The target is a YlxR family protein from Propionibacteriaceae, or possibly one domain of it. Its binding site centers on an exposed strand edge, flanked by loops and a helix.

Target sequence: MPTRTCVGCRVAAEQDELTRIVVSDGVFIVDAARRLPGRGAYVHPGCVAQAIRSRGVQRTLKVAAVPSDQLDELLRGLAAGSAV

Starting 93-residue minibinder: QRHYINYIFLELSPDLSRRQARRAVRAVRRFKSLIFREYRRRSGDTSRPLAASAIARREGDNAVVRIRFRDGIRYIIRISRNDVRAEFVRFSQ

Co-folded model of the target and the binder:
């Protein structure tokens, strides 16, 4: 099992402890089962607040013009265990 | 320029196969520009930026993506073995 660094707490963890987020042509994807190729941002559900404050997802995925409020909402859904 | 600031925030349900998940992402990317253009036209919403959320789930032998704007689910993409269809939903929840 690969280790990945959480973009919130910046601590390495086993990949299955983390939620994977990828972006593809303006679509942000929560890739919970890690079924998609490409660069991912990884975050503990408990570290979402830190990830939001640091803009770690945006930096890791190299996206500049992202509507922050909507991405923050998606990330908060991960912490609550629900997403739409 | 208007299209690249519109984002869909897609969750892939774990019950999808790898193939279904990849097809769902491709379908959302393919239809994204049309969906935002039609939503603005039908709703009168001129917000910039505009974003939608979406969930892709398995339903029987198919994958179904439900796309939600602030006034509810407005688009459904149905992905069967050999077909991909997008449709507008006027009165969904």
């Amino acid at each position: 099992m690969p280790t990945r660094t959480c973009v919130g707490c910046r601590v390495a963890a086993e990949q299955d402890e983390l939620t994977r987020i990828v972006v593809s042509d303006g679509v942000f994807i929560v890739d919970a089962a890690r079924r998609l190729p490409g660069r991912g941002a990884y975050v503990h559900p408990g570290c979402v607040a830190q990830a939001i404050r640091s803009r770690g997802v945006q930096r890791t995925l190299k996206v500049a013009a992202v509507p922050s409020d909507q991405l923050d909402e998606l990330l908060r859904g991960l912490a609550a265990g629900s997403a739409v | 320029q208007r299209h690249y600031i519109n984002y869909i925030f897609l969750e892939l349900s774990p019950d999808l196969s790898r193939r279904q998940a990849r097809r769902a992402v491709r379908a959302v990317r393919r239809f994204k520009s049309l969906i935002f253009r039609e939503y603005r036209r039908r709703s009168g919403d001129t917000s910039r930026p505009l974003a939608a959320s979406a969930i892709a789930r398995r339903e029987g032998d198919n994958a179904v993506v439900r796309i939600r704007f602030r006034d509810g689910i407005r688009y459904i993409i149905r992905i069967s073995r050999n077909d991909v269809r997008a449709e507008f939903v006027r009165f969904s929840q």

All structures, and all verdicts on whether binding rises, falls or holds, come from computation, not measurement. The binder's first strand pairs with the target's Gly26 to Val30, with its helix alongside. Each step edits the baseline, the best design so far. Edited residues are always the binder's, and the residues they contact are the target's.

Step 1 changes Arg18 to Trp and Arg22 to Gln, both in the helix. Arg18 rests against Arg35, while Arg22 only grazes Arg35 and Leu36. What follows from removing these charges?

Prediction: Computed binding is about level, and the baseline stays. Trp18 still lies against Arg35 and Gln22 remains peripheral, so neither charge seems essential.

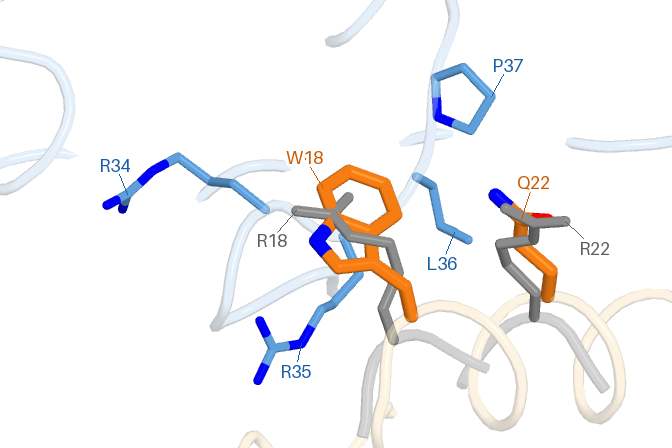
Arg18 to Trp and Arg22 to Gln near target Arg35 and Leu36, with old side chains gray, new ones orange and target residues blue. In every panel, a dashed line is a polar contact in that particular model; only those that persist from model to model count as bonds in the text.

Step 2 changes Phe9 to Trp and Ala51 to Asp. From the first strand, Phe9 contacts Phe28, Gln70, Leu71 and Leu74; from the second, Ala51 touches Gln70. How do larger side chains fare?

Prediction: The variant underperforms in silico and is dropped. Asp51 hydrogen-bonds to Ser68, but both positions lose Gln70, and the binder shifts, giving up contacts with Pro67 and Arg35. Either the bulk or the charge may disturb the fit.

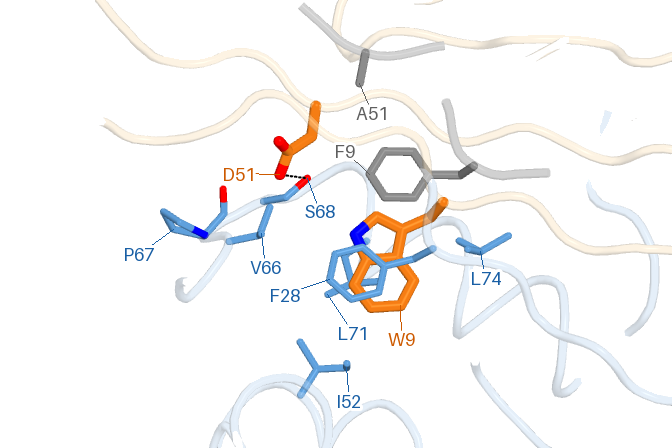
Phe9 to Trp and Ala51 to Asp, with target Phe28, Ser68, Leu71 and Leu74.

Step 3 makes two loop edits, Ile5 to Val and Pro49 to Tyr. Ile5 brushes Pro67, and Pro49 sits against it. Does the exchange matter?

Prediction: The predicted effect is neutral, so neither edit is kept. Tyr49 retains Pro67 and adds a hydrogen bond to Gln70 involving backbone, while Val5 has no lasting contact. These small changes apparently add up to little.

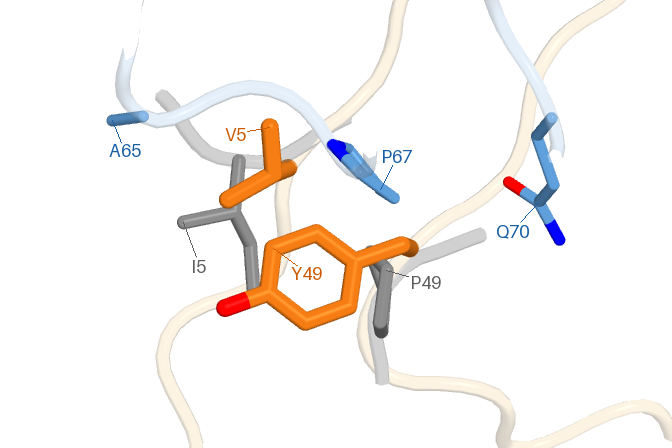
Ile5 to Val and Pro49 to Tyr, with target Ala65, Pro67 and Gln70.

Step 4 changes Tyr7 to Pro and Ile55 to Val. Tyr7, in the first strand, lies against Gly26, Phe28, Val66 and Pro67; Ile55, in the second, has no stable partner. What happens to the pairing?

Prediction: Computed binding goes down sharply, no reliable pose emerges, and the baseline stays. Tyr7 is the likelier cause, since proline removes a well-packed ring and suits strands poorly.

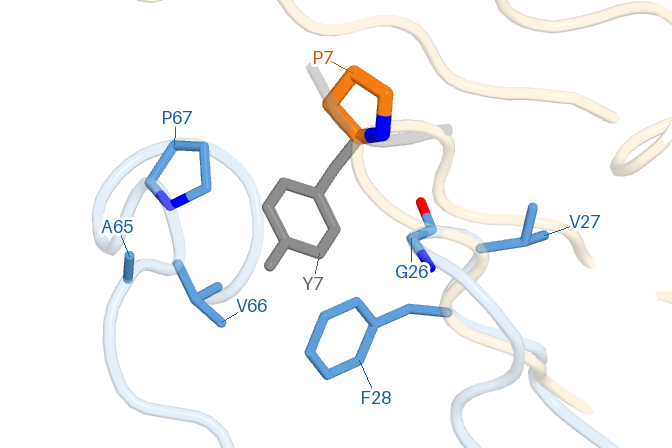
Tyr7 to Pro, overlaid on the earlier pose, with target Gly26, Phe28, Val66 and Pro67.

Step 5 changes the same Tyr7 to Trp, along with Leu12 to Thr. Leu12 contacts Ile29 and Leu36 and shares a backbone hydrogen bond with Val30. How does the strand respond?

Prediction: The pair is computed to be strongly unfavorable and is discarded. The binder cannot be placed with confidence. Tryptophan may be too large for the tyrosine's space, or threonine too short and polar for its hydrophobic neighbors.

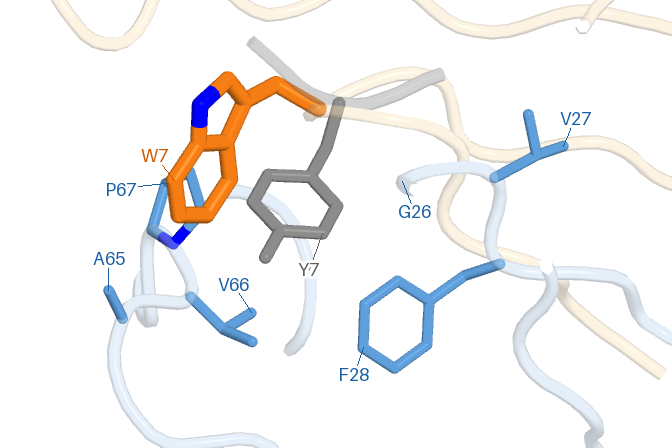
Tyr7 to Trp, overlaid on the earlier pose, with target Phe28, Val66 and Pro67.

Step 6 combines Val25 to Ile, Ala51 to Gln, Ala54 to Tyr and Ile55 to Val. Val25, in the helix, meets Ile29 and Leu36, and Ala51 meets Gln70; the others lack steady contacts. What does this mostly bulkier set do?

Prediction: The predicted effect is negative, and the baseline stands. Crowding is plausible, but the pose is too uncertain to single out an edit.

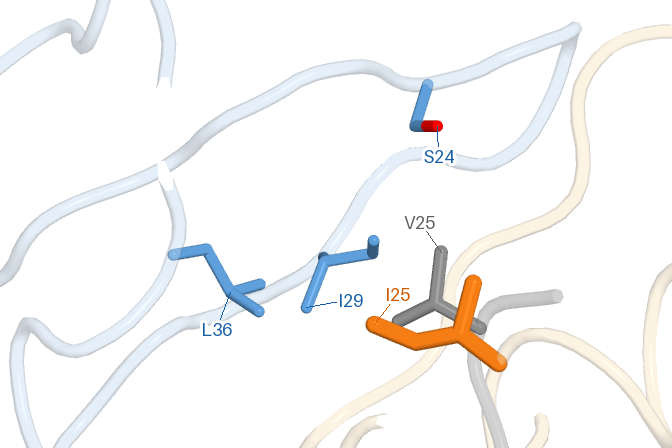
Val25 to Ile, with target Ser24, Ile29 and Leu36.

Step 7 changes Phe9 to Met and Leu10 to Tyr. Phe9 occupies the patch around Phe28, while Leu10 touches Val27 and Ile29 and pairs its backbone with Phe28 and Val30. How does moving the ring along the strand work out?

Prediction: The variant underperforms badly in silico, has no dependable pose, and is set aside. Neighboring strand residues face opposite ways, so Tyr10 cannot replace Phe9, and it may crowd Val27 and Ile29.

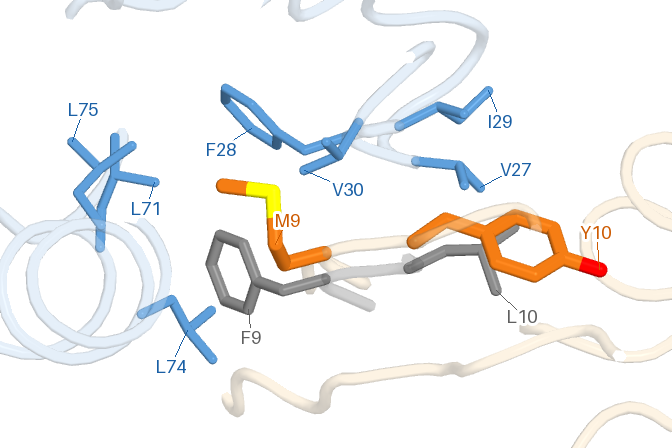
Phe9 to Met and Leu10 to Tyr, with target Val27, Phe28, Ile29 and Leu74.

Step 8 changes Phe9 to Val, Leu10 to Val, Leu12 to Met and Ser17 to Gln. The first three cover both faces of the target strand, including Phe28 and Ile29; Ser17, in a loop, skims Arg35. What is the net result?

Prediction: Computed binding hardly moves, and the baseline is retained. Val9 keeps Phe28 and Leu74, Val10 loses its side-chain packing, and Met12 keeps Ile29. The backbone hydrogen bonds survive, and binder Tyr7 gains one to Pro67's backbone. Intact pairing, helped by valine's preference for strands, may offset the thinner packing.

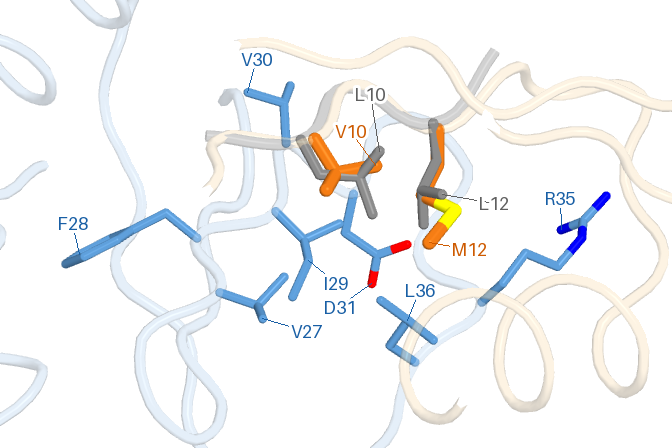
Leu10 to Val and Leu12 to Met, beside target Val27 through Val30.

Step 9 changes Arg29 to Glu and Lys32 to Glu in the helix. Arg29 hydrogen-bonds to Ser24 and forms a salt bridge with Asp25; Lys32 lies against Gly26. What does reversing both charges do?

Prediction: Computed binding goes down steeply, leaving no trustworthy pose, and the edits are dropped. Target Asp25 probably repels the glutamates.

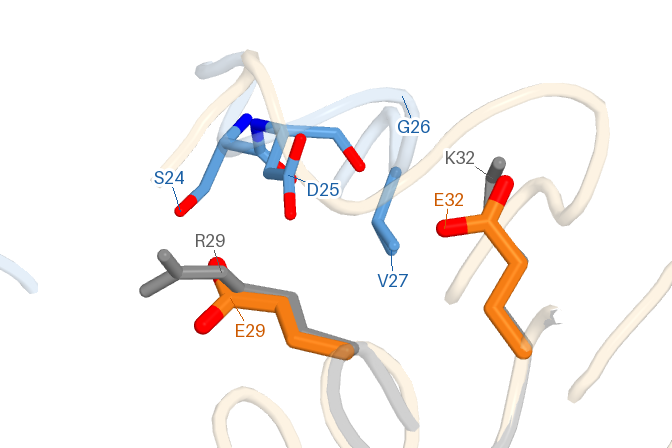
Arg29 to Glu and Lys32 to Glu, overlaid on the earlier pose, with target Ser24, Asp25 and Gly26.

Step 10 changes Asn6 to Leu and Pro49 to Arg. Asn6, in the first strand, only brushes Gly26, and Pro49 rests on Pro67. How do these edits at the rim fare?

Prediction: The pair is computed to be favorable and enters the baseline. Leu6 remains marginal and Arg49 has no steady partner, though binder Lys32 trades its Gly26 contact for a hydrogen bond to Asp25's backbone. The contacts do not clearly explain the gain.

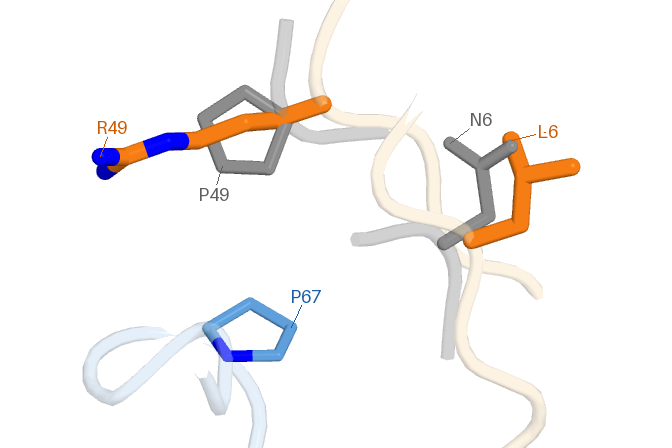
Asn6 to Leu and Pro49 to Arg, with target Pro67.

Step 11 changes Phe9 to Met and Arg29 to Lys. Phe9 now touches Phe28, Gln70 and Leu71, while Arg29 holds Ser24 and Asp25. Are these substitutions equivalent?

Prediction: The variant ties in silico, so the baseline stays. Met9 covers the same patch plus Leu74, and Lys29 preserves the hydrogen bond and salt bridge. Methionine's acceptance here points to Tyr10 as the likelier problem in step 7.

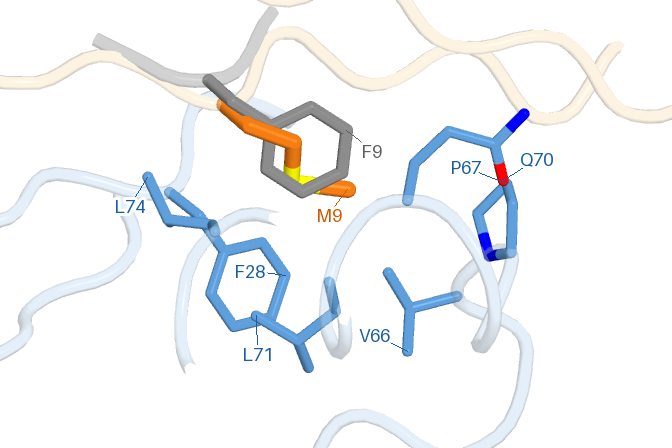
Phe9 to Met, with target Phe28, Gln70, Leu71 and Leu74.

Step 12 changes Ile5 to Asn and Glu11 to Asn. Ile5, in the N-terminal loop, now grazes Ala65, and Glu11, in the first strand, leans on Val30. What do the asparagines bring?

Prediction: Computed binding goes up markedly, and both edits are carried forward. Asn11 still meets Val30, and Asn5 has no stable contact. However, the binder's N-terminus now engages: Gln1 lies against Lys62 and Ala64, and Arg2 pairs its backbone with Lys62. Asn5 may let the loop turn toward the target, although neither edit is tested alone.

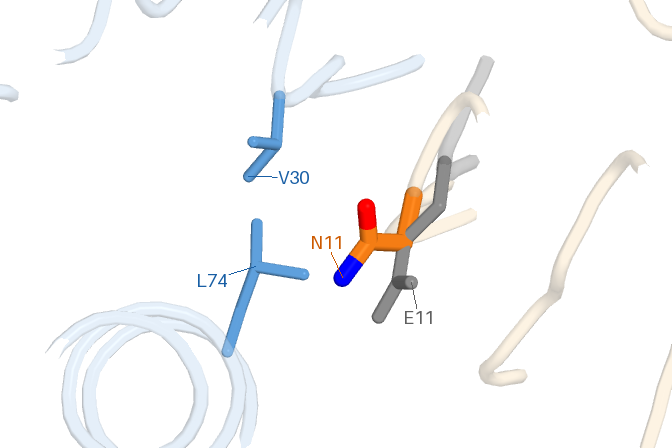
Glu11 to Asn, with target Val30 and Leu74.

Step 13 combines Glu38 to Asp in the helix with Ser53 to Leu, Ile76 to Glu and Ala86 to Val in the sheet. None of the old residues steadily touches the target. Can they influence the result?

Prediction: The predicted effect is positive, and all four join the baseline. Only Leu53 reaches the target, settling against Glu73. It may extend the packing along the target helix, though the others could act through the binder's fold.

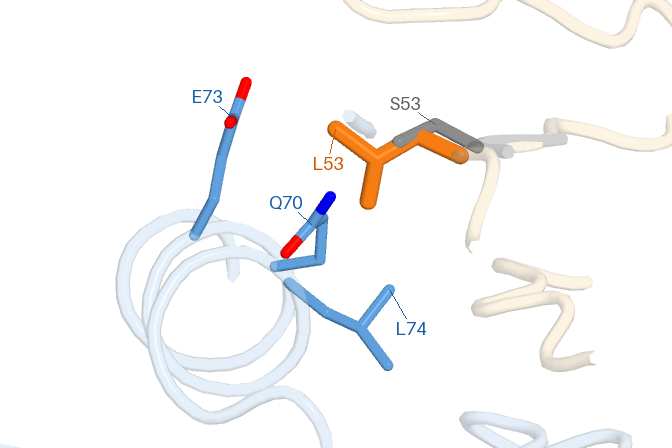
Ser53 to Leu, with target Gln70, Glu73 and Leu74.

Step 14 changes Tyr4 to Lys and Ile8 to Trp. Tyr4, in the N-terminal loop, now contacts Asp25, Gly26 and Val63. Ile8 touches Val27 and pairs its backbone with Gly26 and Phe28. What comes of these replacements?

Prediction: The variant falls far behind in silico and is not kept. Lys4 loses its contacts, Trp8 loses the Gly26 hydrogen bond, and the N-terminus leaves Lys62 and Ala64, outweighing new salt bridges to Asp25. Tyr4 may anchor that end of the binder.

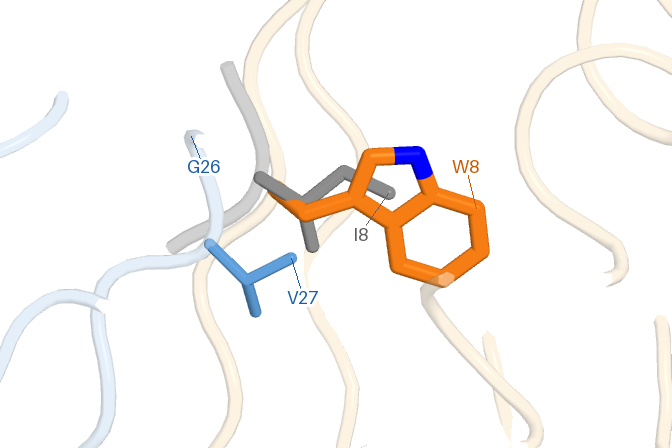
Ile8 to Trp, with target Gly26 and Val27.

Step 15 changes Phe9 to Ile and Pro14 to Gln. Phe9 now spans Phe28, Val66, Pro67, Gln70, Leu71 and Leu74, while Pro14, in a loop, skims Ala33 and Arg35. How does the interface respond?

Prediction: The predicted effect is strongly negative, and the baseline stands. Ile9 touches only Ile52, Gln14 meets Ala32 and Ala33, and the N-terminus loses Lys62 and Val63. Valine was tolerated at position 9 earlier, so this baseline may depend more on a long side chain there, or losing the proline may contribute.

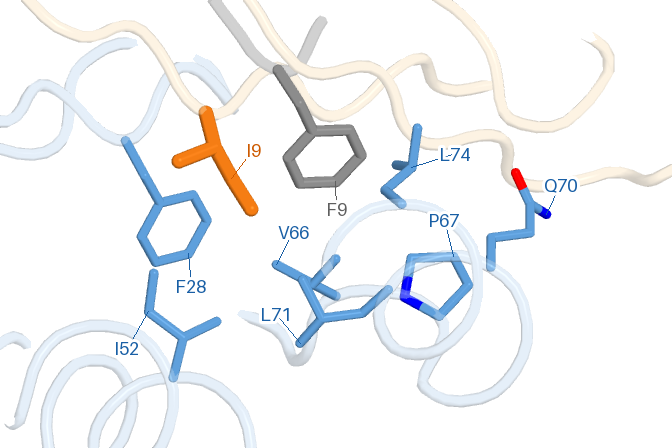
Phe9 to Ile, with target Phe28, Ile52, Val66 and Leu74.

Step 16 returns Leu53 to Ser and changes the binder's loop residue Arg70 to His. Leu53 rests on Glu73, and Arg70 forms a salt bridge with Asp69. What is the effect along the target helix?

Prediction: The edits are computed to be unfavorable and are dropped. Ser53 scarcely reaches Glu73, and His70, shorter and mostly uncharged, has no lasting partner. Either loss could be responsible.

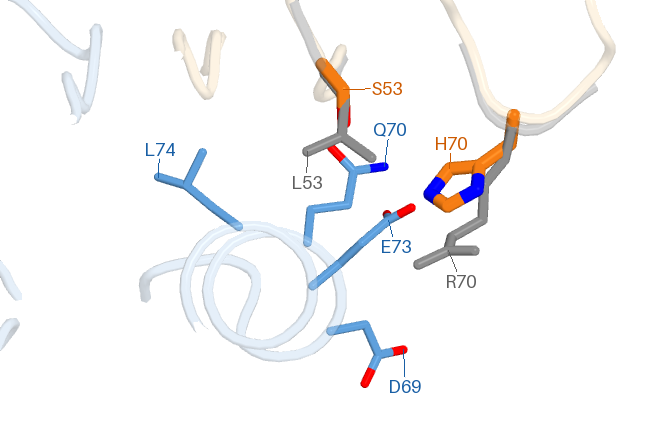
Leu53 to Ser and Arg70 to His, with target Asp69 and Glu73.

Step 17 changes Arg29 to Ala and Arg70 to Phe. Arg29 hydrogen-bonds to Ser24 and touches Asp25, while Arg70 pairs with Asp69. How do nonpolar side chains compare?

Prediction: Computed binding goes down by a wide margin, so the baseline stays. Ala29 loses contact, and Phe70 lies against the target's Gln70 and Glu73. That packing seemingly cannot replace positive charges near two aspartates.

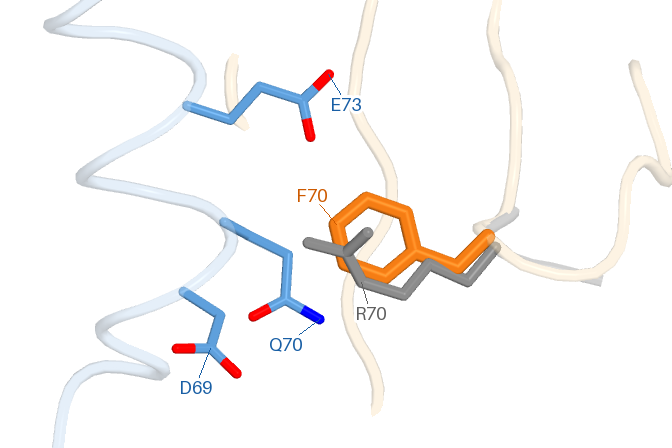
Arg70 to Phe, with target Asp69, Gln70 and Glu73.

Step 18 changes Tyr4 to Thr and Lys32 to Asn. Tyr4 touches Asp25, Gly26 and Val63, and Lys32 hydrogen-bonds to Asp25's backbone. What do shorter polar residues do here?

Prediction: The pair is computed to be highly unfavorable and is discarded. Neither new residue holds a contact, and the N-terminus again leaves Lys62 and Ala64. The echo of step 14 supports Tyr4 as an anchor, though Lys32 may matter too.

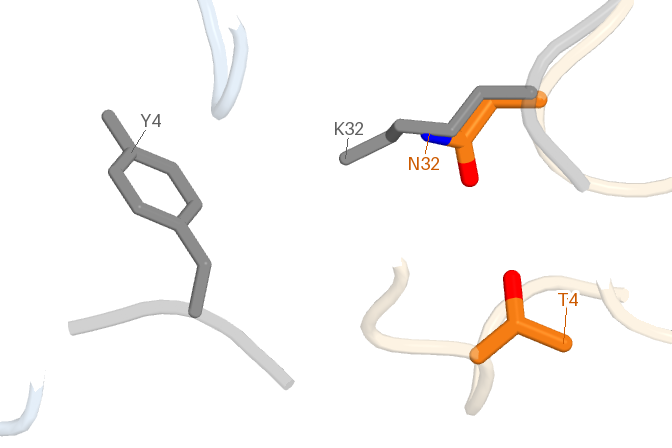
Tyr4 to Thr and Lys32 to Asn, with the old binder overlaid on the new pose and no target residue near enough to draw.

Step 19 combines Gln1 to Tyr, Leu6 to His, Phe9 to Ile and Asn11 to Trp. Gln1 contacts Lys62 and Ala64, and Phe9 fills the patch beside Phe28. Leu6 grazes Gly26, and Asn11 grazes Val30 and Leu74. Where does this leave the design?

Prediction: It underperforms severely in silico, and the baseline stays. Tyr1 adds Gln58 and Val63, and Trp11 reaches Val30, Val48 and Leu78. But Ile9 touches only Ile52 and Val66, and binder Tyr4, Tyr7 and Leu10 all lose contacts. New peripheral packing apparently cannot repay a disturbed center.

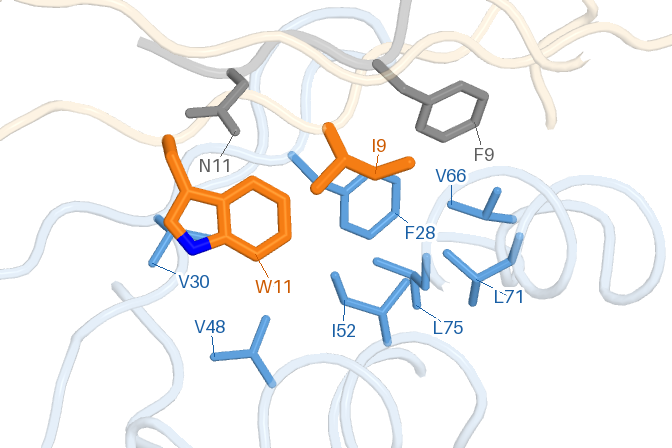
Phe9 to Ile and Asn11 to Trp, with target Phe28, Val30, Val48 and Ile52.

The best design is the baseline from step 13, which has a confidently modelled interface and far outperforms the start in silico. It carries Ile5 to Asn, Asn6 to Leu, Glu11 to Asn, Glu38 to Asp, Pro49 to Arg, Ser53 to Leu, Ile76 to Glu and Ala86 to Val.

Final sequence: QRHYNLYIFLNLSPDLSRRQARRAVRAVRRFKSLIFRDYRRRSGDTSRRLAALAIARREGDNAVVRIRFRDGIRYEIRISRNDVRVEFVRFSQ

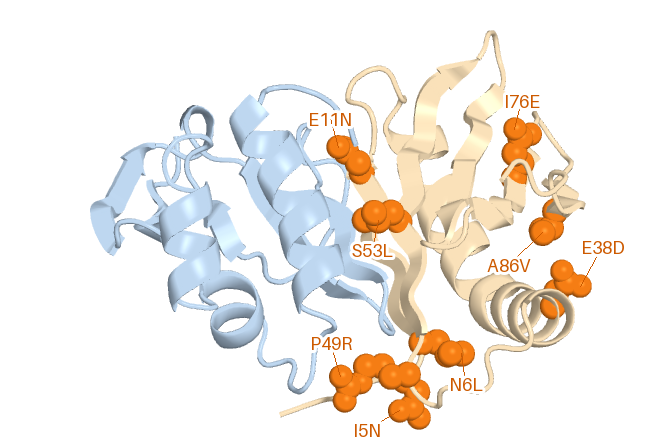
The final complex, with the target pale blue, the binder pale orange and side chains that differ from the start as orange spheres.

For this target, the predictions favor a binder strand whose positions 8, 10 and 12 pair with the backbone of Gly26, Phe28 and Val30 and carry aliphatic side chains. On the strand's other face, they favor Tyr7 and Phe9 against the target's Phe28, Val66 and Pro67, with methionine a plausible alternative at 9. They also favor an N-terminus lying along target Lys62 to Ala64, supported by Tyr4 and in the company of Asn5 and Asn11. Around this center, the preferred binder has positive side chains at 29 and 32 near Asp25, arginine at 70 near Asp69, and leucine at 53 against Glu73.

Although the edits come in groups, the predictions argue against acids facing Asp25, proline or larger rings at binder positions 7 to 10, isoleucine at 9, enlarging Ala51 and removing the ring at 4.